Biochemist: The target is a substrate-binding domain-containing protein from Mesorhizobium.

Target sequence: MAERLQLMANSLSETAGVLRLGIAETIVHTWLPDFLKELQANYPLVDADIVVDTTTTLRNELMSHRLDLAVLMGPILEYNIENVELPSFPLVWVCSPALNLPNRGKLTLNDLMQFPIISYARTTRPYSELYRKLTGELEATPRIFPANSLAASIRMTLNGIGIASLPREVVQDHTASGALRIVDCEWHPSDLRFTASYSSDPSNPTAERAAKLAGCIAHAYAARIGKGQPADDSRVEPAPSQPTDASGR

Starting minibinder: SAPVGERLRVQLSRESEDRFILAVANESGRAYMLNLTREQLRDFFREFEEEGYEYESPNTLRRVR

Predicted starting complex, target first:
């Protein structure tokens, strides 16, 4: 199978040009290297020009045609934008082991609010979800430290500034080493949802091909890291067994 | 030959009337971009079936035998 796949894949080597690629920081820390490696292997004449930025900026750059492809917290619901759905990233509550949290059972949001909460940037859905949850349940104004950089959020959390909700896969090395600990809480923010998004007008076959490759790479990555993770308490229903083809069989 | 239980991630798009792009990634993240006619696409999926793969979801094949 692999030998036949390799033989047939070589027929695409003539694709060339520059791919202007916008990437959310979460992807940089997870599967971006895998994607770039396979992009180079499958399209050796394509150069990637990479920008790392927030979803808001990447969306604007895509809509203004300064990017060919954006991997961001999507989908982008615009008429001439195509979205390839990517795996989500679960968020986990983490803190420095030096932070003086109650050491028993499942904590409440009120327990966590005794400390500053380190969050995504004020303009993001994770921030607004967190803010609404905290203000809807508590009488006091929460102390939220929004940051637009995962690196900054991790550094603040390591130094005991507060408690953060961060992508599990991004902090996996820190939690495995004990530099950060996972905090079991009654509520956690929704998973980060991503798409590989590109404009269909004008048509850009290189961007479409790259988006499809990103879809496969991201899903393979999620499956690999899922094998090394504790199972959640929820049962996962079997995926539907339906034939899939573009035009019938 | 891949082990039973192996999953392949697939993404399919139609580039033109008789040209399809099939992206296939194995569990290690090795990926292949294929440019196929409709007949080649049909033959390729027949080969997957013969190798014991079945759809687990719209974008995932799993080797069941």

Structural biologist: Every structure here is predicted, and every effect comes from comparing computed interfaces, not from measurement.

Biochemist: What does L34W do to the starting binder?

Structural biologist: It comes out far behind in the prediction. Leu34, on the binder's third strand, rests against the target's helical Leu5, Met8 and Ala9. With tryptophan, the binder has no reliable placement, perhaps because the ring is too bulky there.

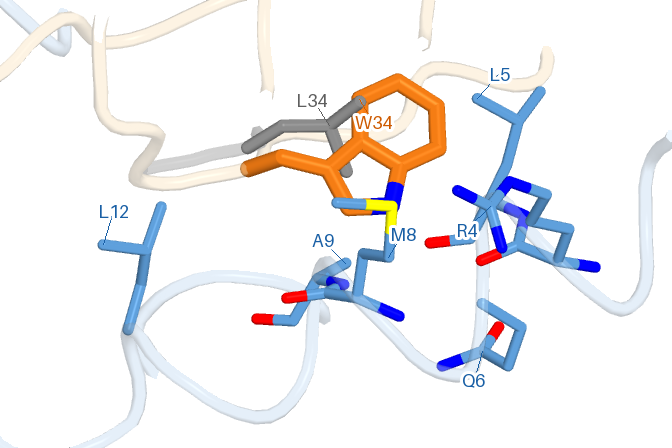
L34W near target Leu5, Met8 and Ala9, with the old side chain gray, the new one orange and target residues blue. These views use one predicted model apiece and draw its polar contacts as dashes; the discussion ignores those that don't recur across predictions.

Biochemist: And I21V, on the second strand?

Structural biologist: The modelled interface improves, making this mutant the reference for further swaps. Valine is one carbon smaller but still touches target Arg209. Elsewhere, binder Gln11 loses contact with target Gly215, and binder Arg30 loses a hydrogen bond to target Gln6, so the contacts don't explain the gain.

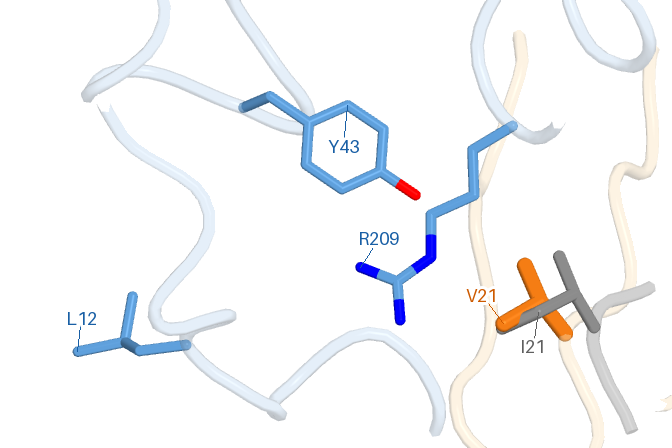
I21V beside target Leu12, Tyr43 and Arg209.

Biochemist: What about reversing a loop charge with E27K?

Structural biologist: That is predicted to weaken binding. The backbone hydrogen bond to target Arg224 survives, but the salt bridge to target Lys227 disappears. An acid probably suits these basic neighbors better.

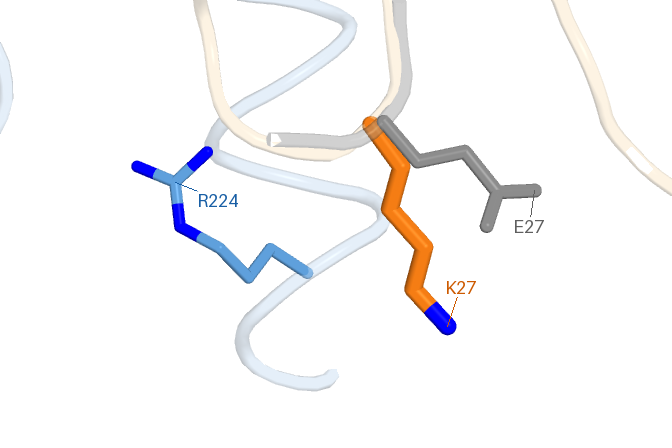
E27K with target Arg224.

Biochemist: How does Q11R/E15I fare, on the first strand?

Structural biologist: The modelled interface deteriorates sharply. In the reference, binder Gln11 lies against target Lys212 and Cys216, while binder Glu15 forms a salt bridge with target Arg209. The mutant cannot be placed with confidence. A more positive strand may suit this basic surface poorly, though either swap could be responsible.

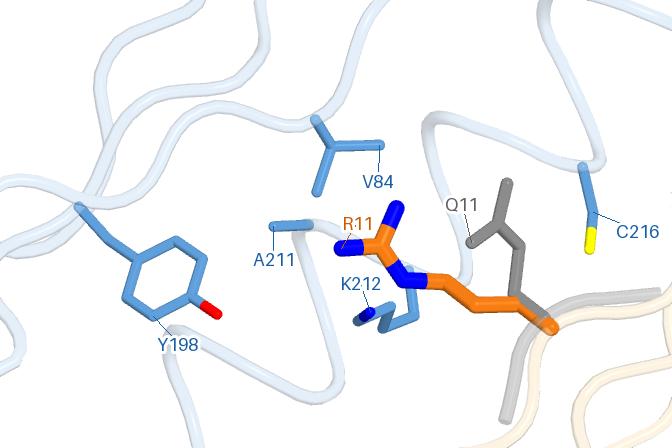
Q11R near target Val84, Lys212 and Cys216.

Biochemist: And the pair V10F/Y32T?

Structural biologist: It falls far behind in the prediction. On the binder, Val10 only grazes target Cys216, whereas third-strand Tyr32 covers target Leu5, Gln6 and Ala9. No dependable complex emerges for the mutant. Losing that aromatic ring is a plausible cause, but the swaps aren't separated.

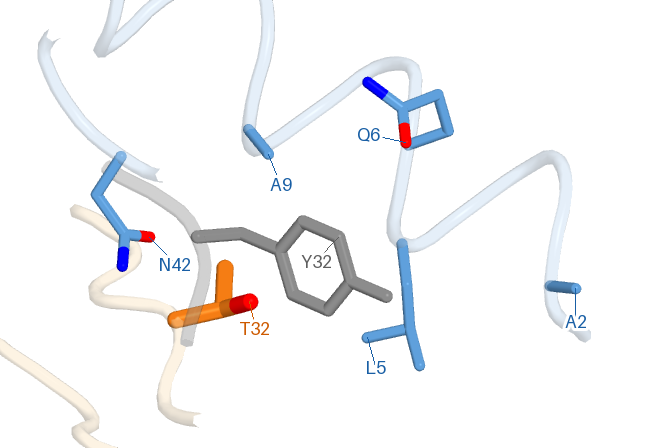
Y32T with target Leu5, Gln6 and Ala9.

Biochemist: What happens one position along, with M33H?

Structural biologist: Binding is predicted to weaken greatly. Binder Met33 makes a backbone hydrogen bond to target Asn42 and nestles among that residue, Tyr43, Arg209 and Leu213. Histidine leaves the binder's position uncertain; its rigid, polar ring presumably cannot fit as flexible methionine does.

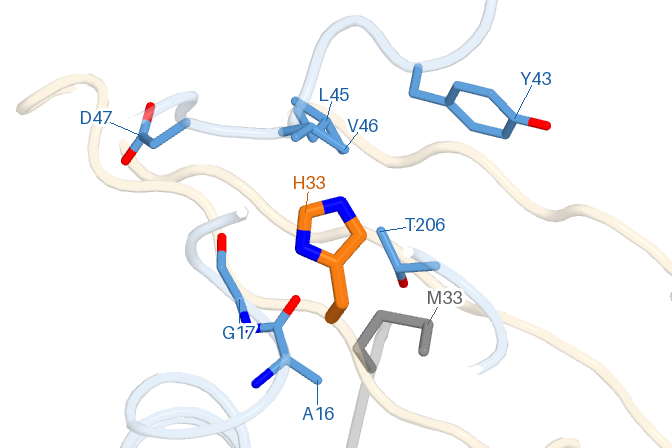
M33H with target Tyr43, Leu45 and Val46.

Biochemist: And an acid there, M33D?

Structural biologist: This also comes out far behind in the prediction, with no trustworthy arrangement to inspect. Short, charged aspartate is probably a poor substitute for methionine against target Tyr43 and Leu213.

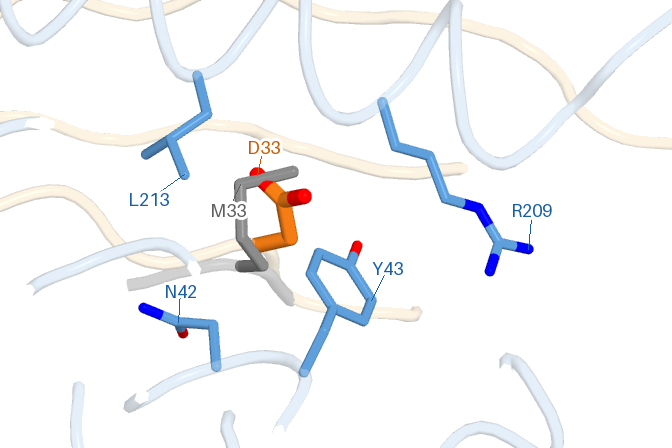
M33D among target Asn42, Tyr43, Arg209 and Leu213.

Biochemist: Back on the first strand, what does Q11I do?

Structural biologist: The modelled interface deteriorates badly. Glutamine lies along target Lys212 and Cys216, but with isoleucine the docking becomes unreliable. A branched, nonpolar side chain may fit less well than a slender, polar one. The reference still carries only I21V.

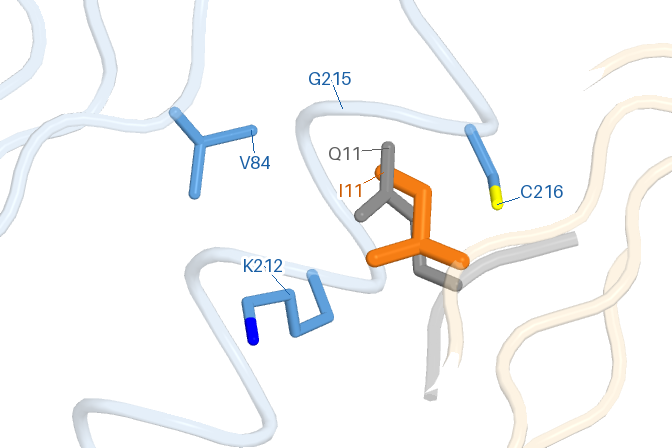
Q11I near target Lys212, Gly215 and Cys216.

Biochemist: What about S13M/N35D?

Structural biologist: It comes out ahead in the prediction and becomes the reference. On the binder's first strand, Ser13 hydrogen-bonds to target Glu208; methionine instead spreads across target Pro205, Glu208, Arg209 and Lys212. On the third strand, Asn35 hardly reaches target Ser11, whereas aspartate forms a salt bridge with target Arg209. Either swap, or both, may outweigh the lost salt bridge between binder Arg30 and target Glu38.

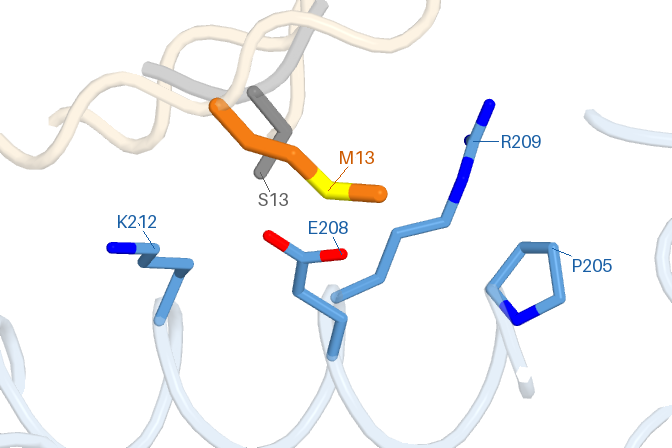
S13M with target Pro205, Glu208, Arg209 and Lys212.

Biochemist: And S57R, on the fourth strand?

Structural biologist: It is predicted to weaken binding. Neither side chain touches the target consistently. Binder Arg30 regains its bridge to target Glu38, and binder Phe48 loses contact with target Leu5, which leaves the cause unclear.

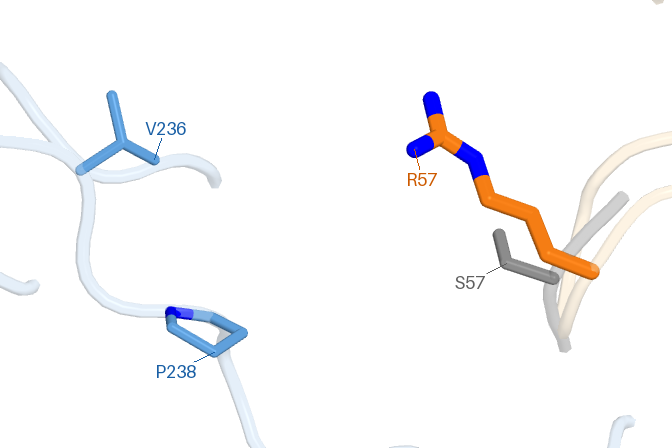
S57R with target Val236 and Pro238.

Biochemist: How does A31Q compare?

Structural biologist: The prediction puts it far behind. Ala31, on the binder's third strand, sits against target Glu38 and makes backbone hydrogen bonds to it and Asn42. The mutant has no convincing placement, suggesting that this close approach leaves too little room for glutamine.

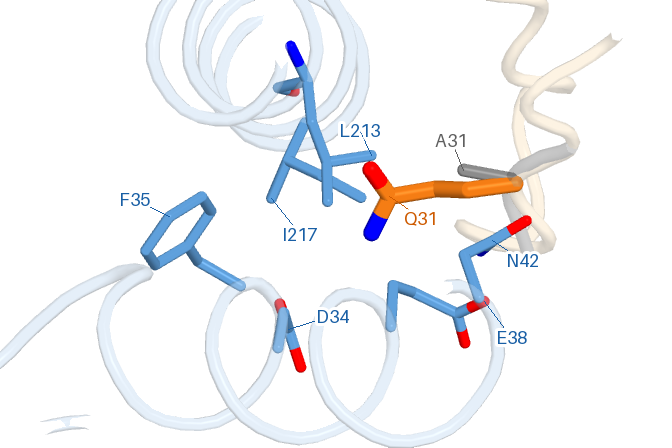
A31Q near target Phe35, Glu38 and Asn42.

Biochemist: What does E15W do?

Structural biologist: The modelled interface deteriorates severely. Tryptophan cannot reproduce the salt bridge from binder Glu15 to target Arg209, and the complex becomes uncertain. Q11R/E15I also removes this acid, consistent with its charge mattering.

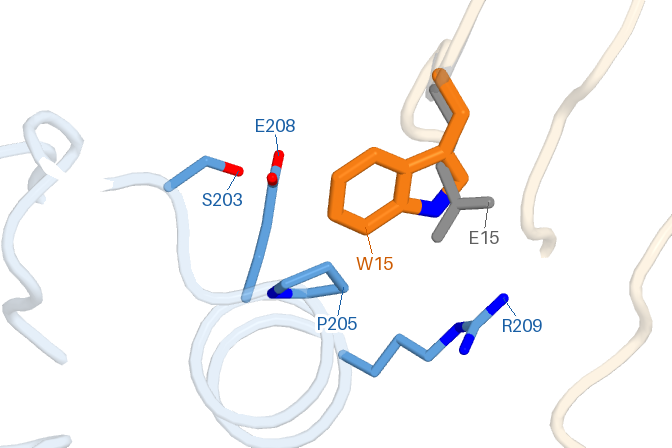
E15W beside target Pro205, Glu208 and Arg209.

Biochemist: And V10I, on the same strand?

Structural biologist: It comes out about level in the prediction, so valine stays. Both side chains merely brush target Cys216, which probably gives the extra carbon little to do.

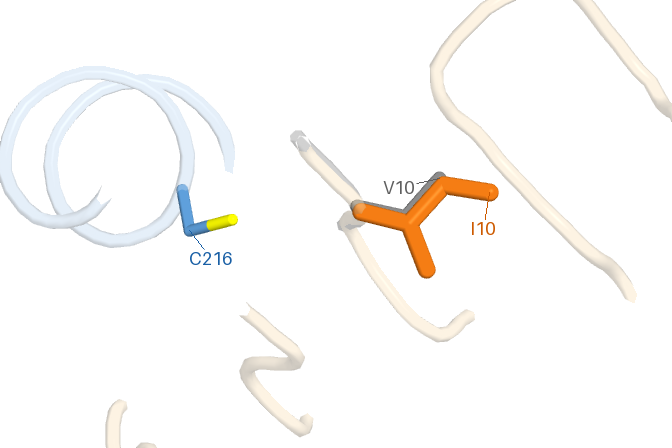
V10I with target Cys216.

Biochemist: What about its neighbor, with R9F?

Structural biologist: That is predicted to strengthen binding greatly, and it joins the reference. Arginine lies against target Cys216, His219 and Ala220; phenylalanine covers His219, Ala220 and Ala223, farther along that helix. The small, nonpolar alanines plausibly offer a good seat for a flat ring. Binder Gln11 also regains target Gly215, and binder Leu12 adds a backbone hydrogen bond to target Lys212, although binder Phe48 loses target Leu5.

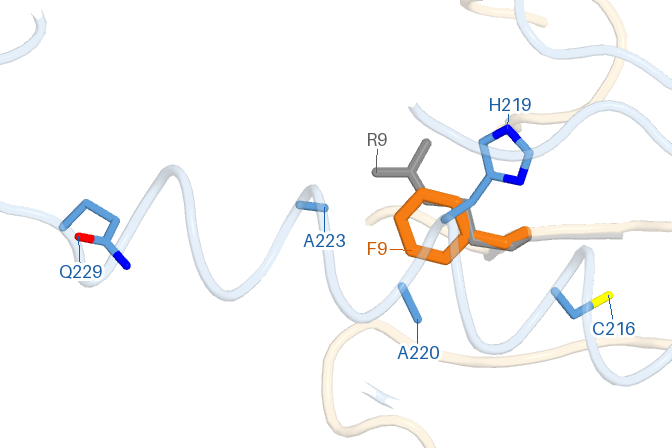
R9F with target His219, Ala220 and Ala223.

Biochemist: How does M33W fare?

Structural biologist: It lands far behind in the prediction. Tryptophan keeps methionine's contacts with target Asn42, Tyr43, Arg209 and Leu213, and adds a hydrogen bond to the backbone of Arg209. Those contacts don't account for the loss, though the larger ring may strain the fit.

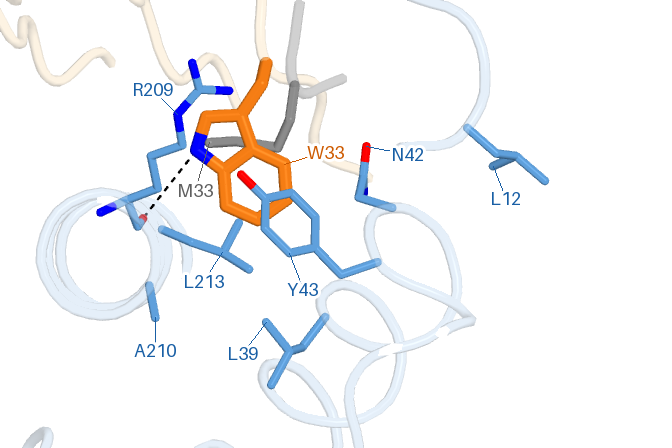
M33W among target Asn42, Tyr43, Arg209 and Leu213.

Biochemist: Which design is best overall?

Structural biologist: The R9F/S13M/I21V/N35D mutant, which comes out far ahead of the start and has a confidently predicted interface.

Final sequence: SAPVGERLFVQLMRESEDRFVLAVANESGRAYMLDLTREQLRDFFREFEEEGYEYESPNTLRRVR

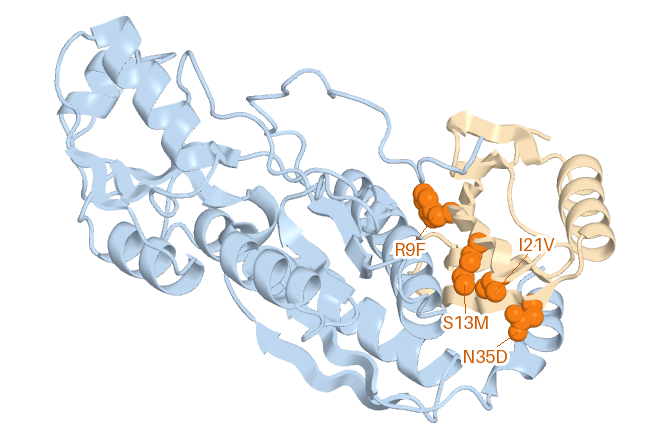
The final complex, with the target pale blue, the binder pale orange and side chains that differ from the start as orange spheres.

Biochemist: So what does this target want from a binder?

Structural biologist: The predictions favor an aromatic ring at binder position 9, against target His219, Ala220 and Ala223. They also favor acids facing basic residues: binder Glu15 by target Arg209, and binder Glu27 by target Lys227. Around that same arginine, they prefer valine to isoleucine at binder position 21, and favor binder Met13 and Asp35, judged only as a pair.

On the binder's third strand, they favor keeping small Ala31, flexible Met33 and aliphatic Leu34, and probably aromatic Tyr32. What to avoid in the binder is extra bulk at 31 or 34, rings or an acid at 33, isoleucine in place of Gln11, and loss of the negative charge at 15 or 27.